A single leucine on a target helix, ringed by side chains from the starting binder's third and fourth helices, is the landmark of this site. The target is a nucleotidyltransferase domain-containing protein from Balneolaceae, and the binder is a 94-residue minibinder. Every structure and binding outcome here is computed, not measured.

Target: MLDALISSQLRVKLLLKFFINPELKSYLRGLSGEFDVSSNAVRQELNKLEEAGIIAAEKEGNKKLFSVNQQYPLYNEVRNLLMKTVGIEQVVEKVINRLGKPKKVYLTGSLARGKEGPTIDLYVIGEVNRDYLSSLNQKAEKLTGKKIRIAVFSPAEWDPKLLENEDHVLIFEGDGEIED

Starting binder: NDDDDEEEIEELKEEVIEAVERILRSDASDDTTQAAILVLIYIRKGKVSKEILRLFLRLLKHLAESEEEDDEDTEEIAIFLILILIRVVAAINN

That leucine is the target's Leu143. Each variant makes one swap in the running best, initially the starting binder, and is compared with it.

## Position 80

Q: What does Phe80→Leu do in the binder's fourth helix?

A: It is predicted to strengthen binding and becomes the running best. Phe80 rests against target Val92 and Val95, while leucine keeps only Val95. Nearby, binder Leu81 gains target Thr144 and binder Glu76 gains target Val91, though binder Leu83 loses target Val92. The smaller side chain may let the helix settle more comfortably.

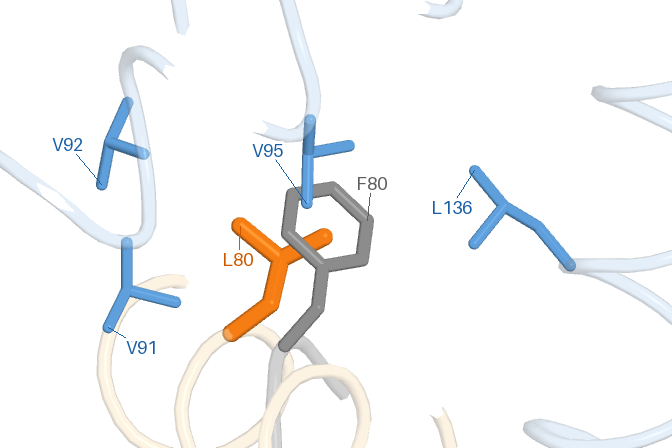
Phe80→Leu, with the old side chain gray, the new one orange, and target Val91, Val92, Val95 and Leu136 blue. Here and below, any dashes link polar atoms that lie close in one sampled model; the text follows the consensus of the predictions, so the two can differ.

## Position 37

Q: How does Ile37→Glu fare in the binder's second helix?

A: It is predicted to bind far worse and is dropped. Isoleucine lies against target Leu16 and Ile20, whereas glutamate forms a salt bridge with target Lys84 in a different binding arrangement. A charge probably suits the original nonpolar patch poorly.

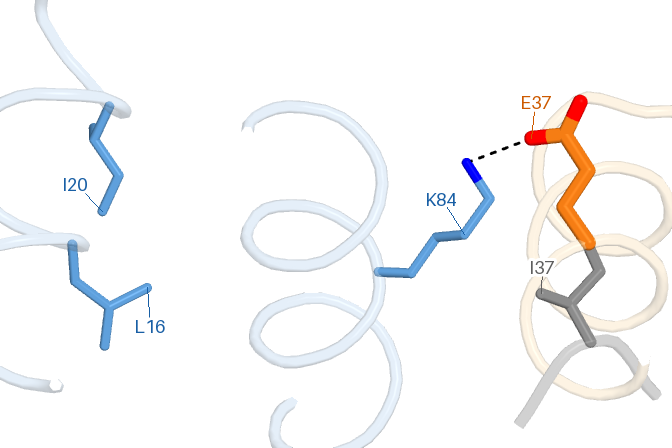
Ile37→Glu with target Leu16, Ile20 and Lys84.

## Position 79

Q: What follows from Ile79→Val in the binder's fourth helix?

A: The swap is predicted to weaken binding greatly, so isoleucine stays. Ile79 meets target Ile88 and Val91. With valine the binder shifts, this position faces target Ala140 and Leu143, and binder Ile37 and Ile41 leave target Ile20. Isoleucine's extra carbon may help keep the helix in register.

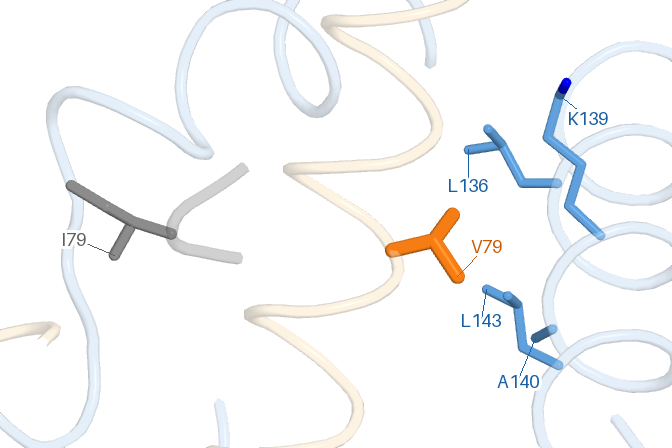
Ile79→Val, with the old binder overlaid on the new pose beside target Leu136, Lys139, Ala140 and Leu143.

## Position 51

Q: What is the effect of Glu51→Asp in the binder's third helix?

A: This variant is less likely to bind, by the model, and is set aside. Aspartate preserves the salt bridge to target Lys146 and the contact with Glu116, but no longer reaches Lys115. Binder Ser49 also loses its hydrogen bond to the backbone of target Gly114. Since the charge is unchanged, length seems to matter along this target loop.

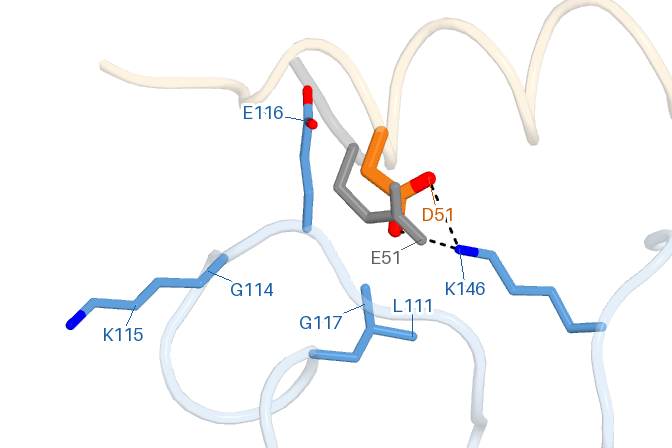
Glu51→Asp with target Gly114, Lys115, Glu116 and Lys146.

## Position 44

Q: What happens with Arg44→Ser in the binder's second helix?

A: It is predicted to bind worse, and arginine remains. Arg44 only grazes target Ile20 and Asn21, while serine meets target Phe19 with the binder docked differently. Such faint original contacts do not explain the setback.

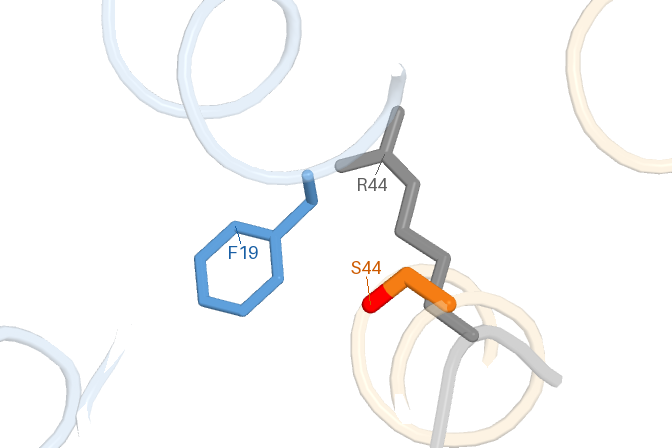
Arg44→Ser, with the old binder overlaid on the new pose near target Phe19.

## Position 77

Q: How does Ile77→Phe play out in the binder's fourth helix?

A: It is predicted to weaken binding sharply and is discarded. Isoleucine nestles among target Leu136, Lys139, Ala140 and Leu143. The ring reaches target Val95 but gives up Lys139 and Leu143, and binder Ala78 and Leu81 lose target Leu143 and Thr144, respectively. Its bulk probably pries the neighboring surfaces apart.

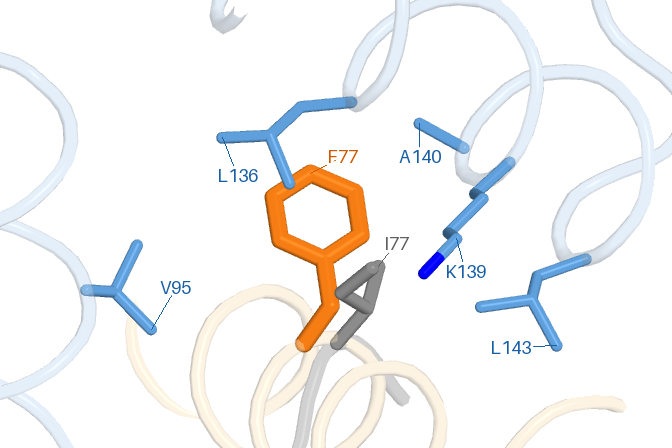
Ile77→Phe with target Val95, Leu136, Lys139, Ala140 and Leu143.

## Position 41

Q: What does Ile41→Ala do in the binder's second helix?

A: Predicted binding is about the same, and the running best stands. Isoleucine touches target Ile20 and Met83, while alanine just brushes Ile20. That nonpolar packing appears to contribute little on its own.

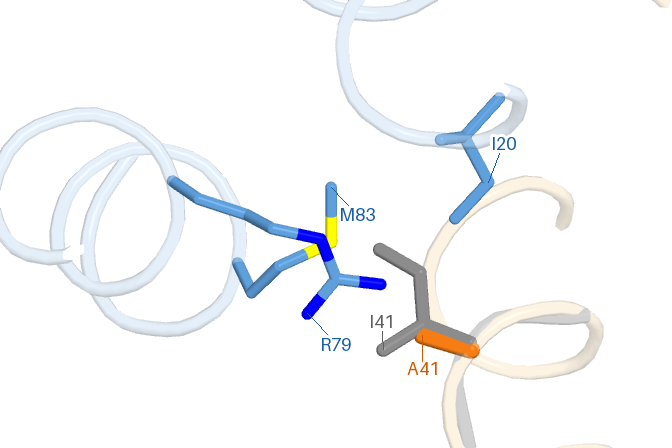
Ile41→Ala with target Ile20, Arg79 and Met83.

## Position 42

Q: What comes of Tyr42→Glu in the binder's second helix?

A: The variant is predicted to bind better, so Glu42 joins Leu80 in the running best. Tyrosine leans on target Met83, but glutamate has no consistent partner on the target. Elsewhere, binder Ile92 gains target Ala112. Glutamate is comfortable in water and in helices, so the benefit may be indirect, though the contacts leave the cause uncertain.

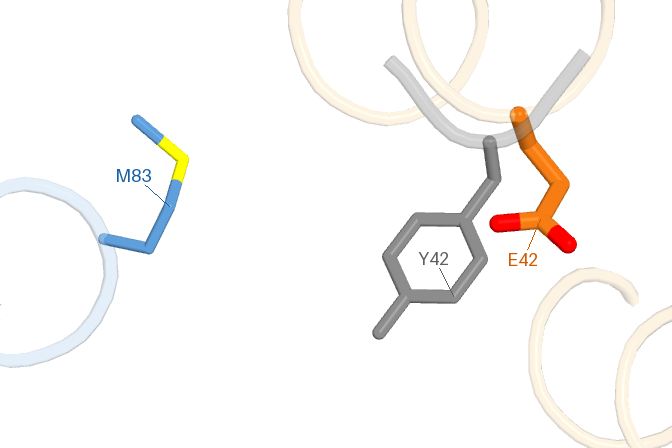
Tyr42→Glu with target Met83.

## Position 87

Q: How does Arg87→Lys fare in the binder's fourth helix?

A: It is about as likely to bind, by the model, and is not adopted. Both side chains lie against Ile171 on a target strand. Each has a long carbon stem behind its positive charge, which may be all this contact needs.

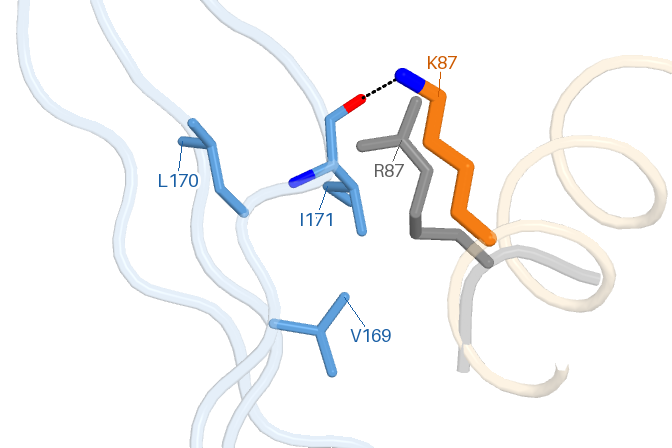
Arg87→Lys with target Val169, Leu170 and Ile171.

## Position 77 again

Q: What is the effect of Ile77→Val in the binder's fourth helix?

A: It is predicted to bind about equally well, and isoleucine stays. Valine loses target Leu136 but holds Lys139, Ala140 and Leu143. Set beside the phenylalanine variant, this suggests that the pocket accepts a slightly smaller branched side chain more readily than a large ring.

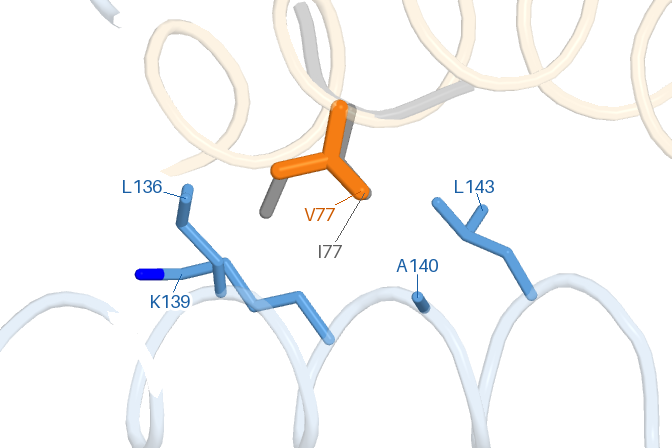
Ile77→Val with target Leu136, Lys139, Ala140 and Leu143.

## Position 76

Q: What happens with Glu76→Asp in the binder's fourth helix?

A: Predicted binding hardly changes, so glutamate remains. Glu76 forms salt bridges with target Lys94 and Arg98 and touches Val91. The shorter aspartate keeps Val91 and the Lys94 bridge, while binder Gln34 picks up target Thr85. The link from this position to Arg98 looks dispensable.

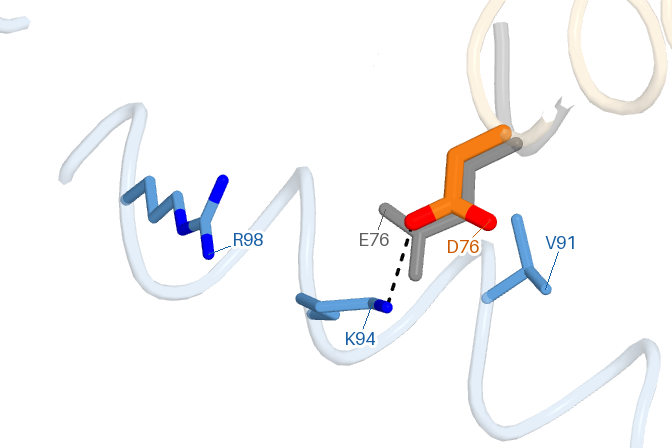
Glu76→Asp with target Val91, Lys94 and Arg98.

## Position 92

Q: What does Ile92→Glu do at the end of the binder's fourth helix?

A: It is predicted to weaken binding and is not kept. Isoleucine sits against target Ala112 and Arg113, whereas glutamate makes a hydrogen bond to the backbone of target Gly114. That bond may not repay the lost packing and the cost of drawing a charge partly out of water.

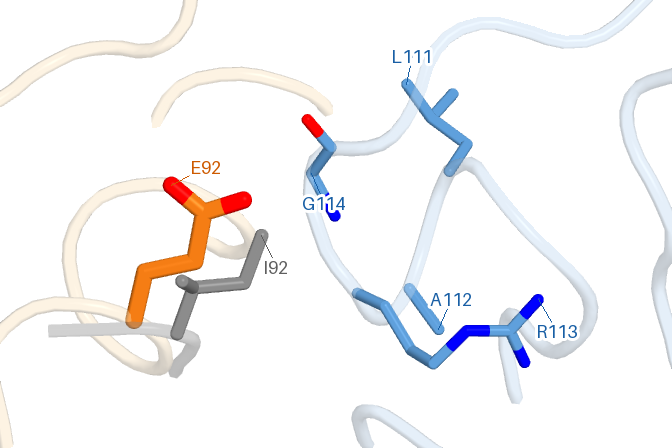
Ile92→Glu with target Leu111, Ala112, Arg113 and Gly114.

## Position 83

Q: What follows from Leu83→Ala in the binder's fourth helix?

A: The variant is predicted to bind about as well, and leucine stays. Alanine still touches target Ile88, as leucine does. Among other adjustments, binder Asp30 gains a salt bridge to target Lys13 and binder Arg87 a hydrogen bond to the backbone of target Ile171, while binder Ile92 loses target Ala112. The gains and losses may roughly cancel.

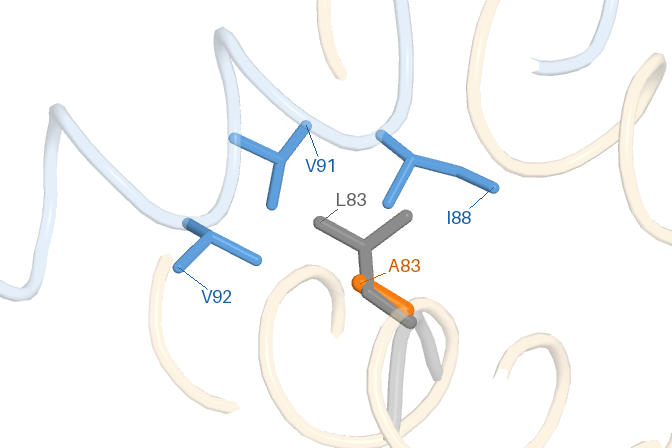
Leu83→Ala with target Ile88, Val91 and Val92.

## Position 83 again

Q: How does Leu83→Tyr fare at the same binder position?

A: It is far less likely to bind, by the model, and is dropped. Leucine rests on target Ile88, but the tyrosine variant cannot be placed reliably, so its contacts are unknown. With alanine tolerated, a plausible reading is that there is no room for a large ring with a polar tip.

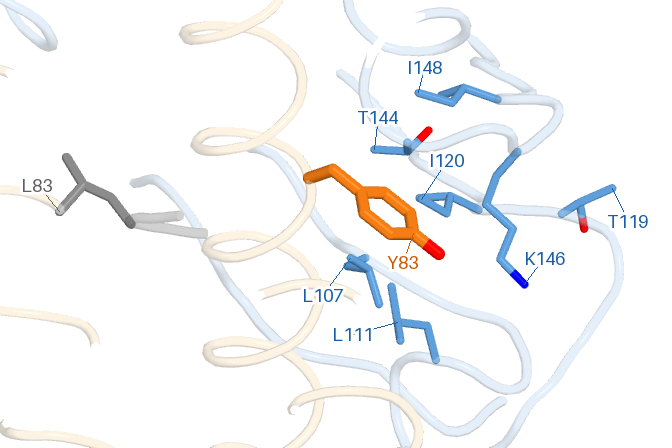
Leu83→Tyr, with the variant overlaid on the earlier design's pose and target Leu107, Leu111, Ile120 and Thr144 among the residues drawn.

## Position 73

Q: What comes of Asp73→Asn in the binder's fourth helix?

A: Binding is predicted to stay about level, and aspartate remains. Asp73 forms salt bridges with target Arg98 and Lys139, while neutral asparagine only skims Lys139. These pairings may add little because water competes well for charges at the rim of an interface.

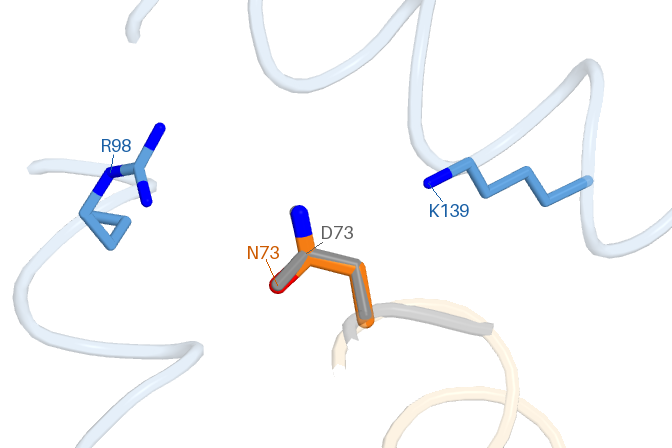
Asp73→Asn with target Arg98 and Lys139.

## Position 85

Q: What is the effect of Leu85→Phe in the binder's fourth helix?

A: By the model, it is about as likely to bind, and the running best stands. Leucine scarcely reaches target Leu111, while phenylalanine presses against Leu111, Ile120 and Thr144. A ring apparently fits here, but the added contact brings no clear predicted benefit.

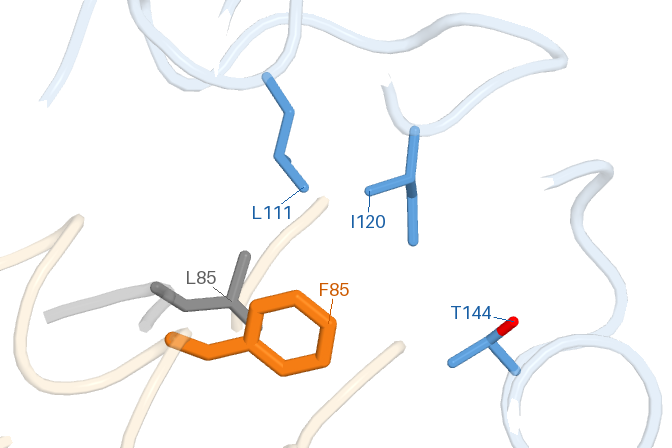
Leu85→Phe with target Leu111, Ile120 and Thr144.

## Position 41 again

Q: What happens with Ile41→Leu in the binder's second helix?

A: It is predicted to leave binding much the same and is not carried forward. In the running best, isoleucine touches target Ile20, and leucine meets target Arg79 instead. Together with the alanine variant, this suggests that the position is undemanding about nonpolar shape.

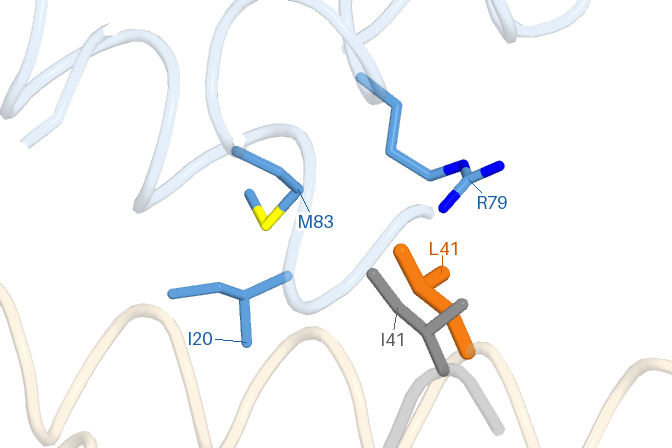
Ile41→Leu with target Ile20, Arg79 and Met83.

## The overall best

The best design carries Phe80→Leu and Tyr42→Glu. It is predicted to bind far better than the starting binder, and its interface is modelled with confidence.

Final binder: NDDDDEEEIEELKEEVIEAVERILRSDASDDTTQAAILVLIEIRKGKVSKEILRLFLRLLKHLAESEEEDDEDTEEIAILLILILIRVVAAINN

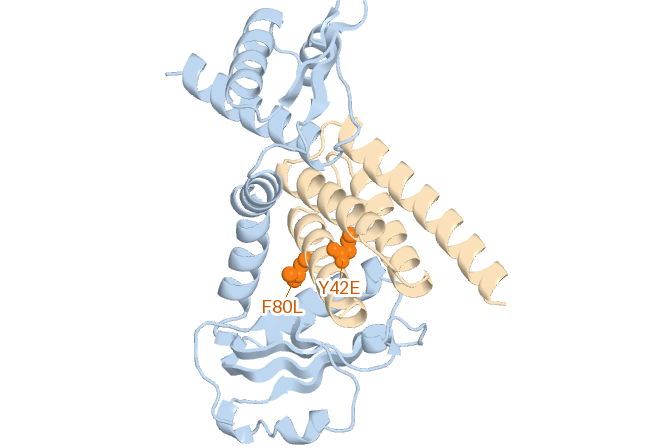
The whole final complex, with the target pale blue, the binder pale orange, and the side chains of binder Leu80 and Glu42 as orange spheres.

## What this target wants

The predictions favor a nonpolar face on the binder's fourth helix. Binder Ile77 and Leu81 cover target Ala140 and Leu143, with Leu59 and His62 of the binder's third helix also closing around Leu143. Binder Ile79, Leu80 and Leu83 line the target stretch from Ile88 to Val95. Size matters here: position 77 takes isoleucine or valine, 79 prefers isoleucine to valine, 80 prefers leucine to phenylalanine, and 83 takes leucine or alanine.

Around that core, the predictions favor nonpolar binder Ile37 against target Ile20, nonpolar binder Ile92 against target Ala112 and Arg113, and the full reach of binder Glu51 beside target Lys115 and Lys146. They also prefer glutamate to tyrosine at binder position 42 and arginine to serine at 44, for reasons the contacts leave open. Binder positions 41, 73, 76, 85 and 87 tolerate the swaps tried, each taken singly.

The changes to avoid in the binder, by the model, are aromatic rings at 77 and 83, glutamate at 37 and 92, and shorter side chains at 44, 51 and 79.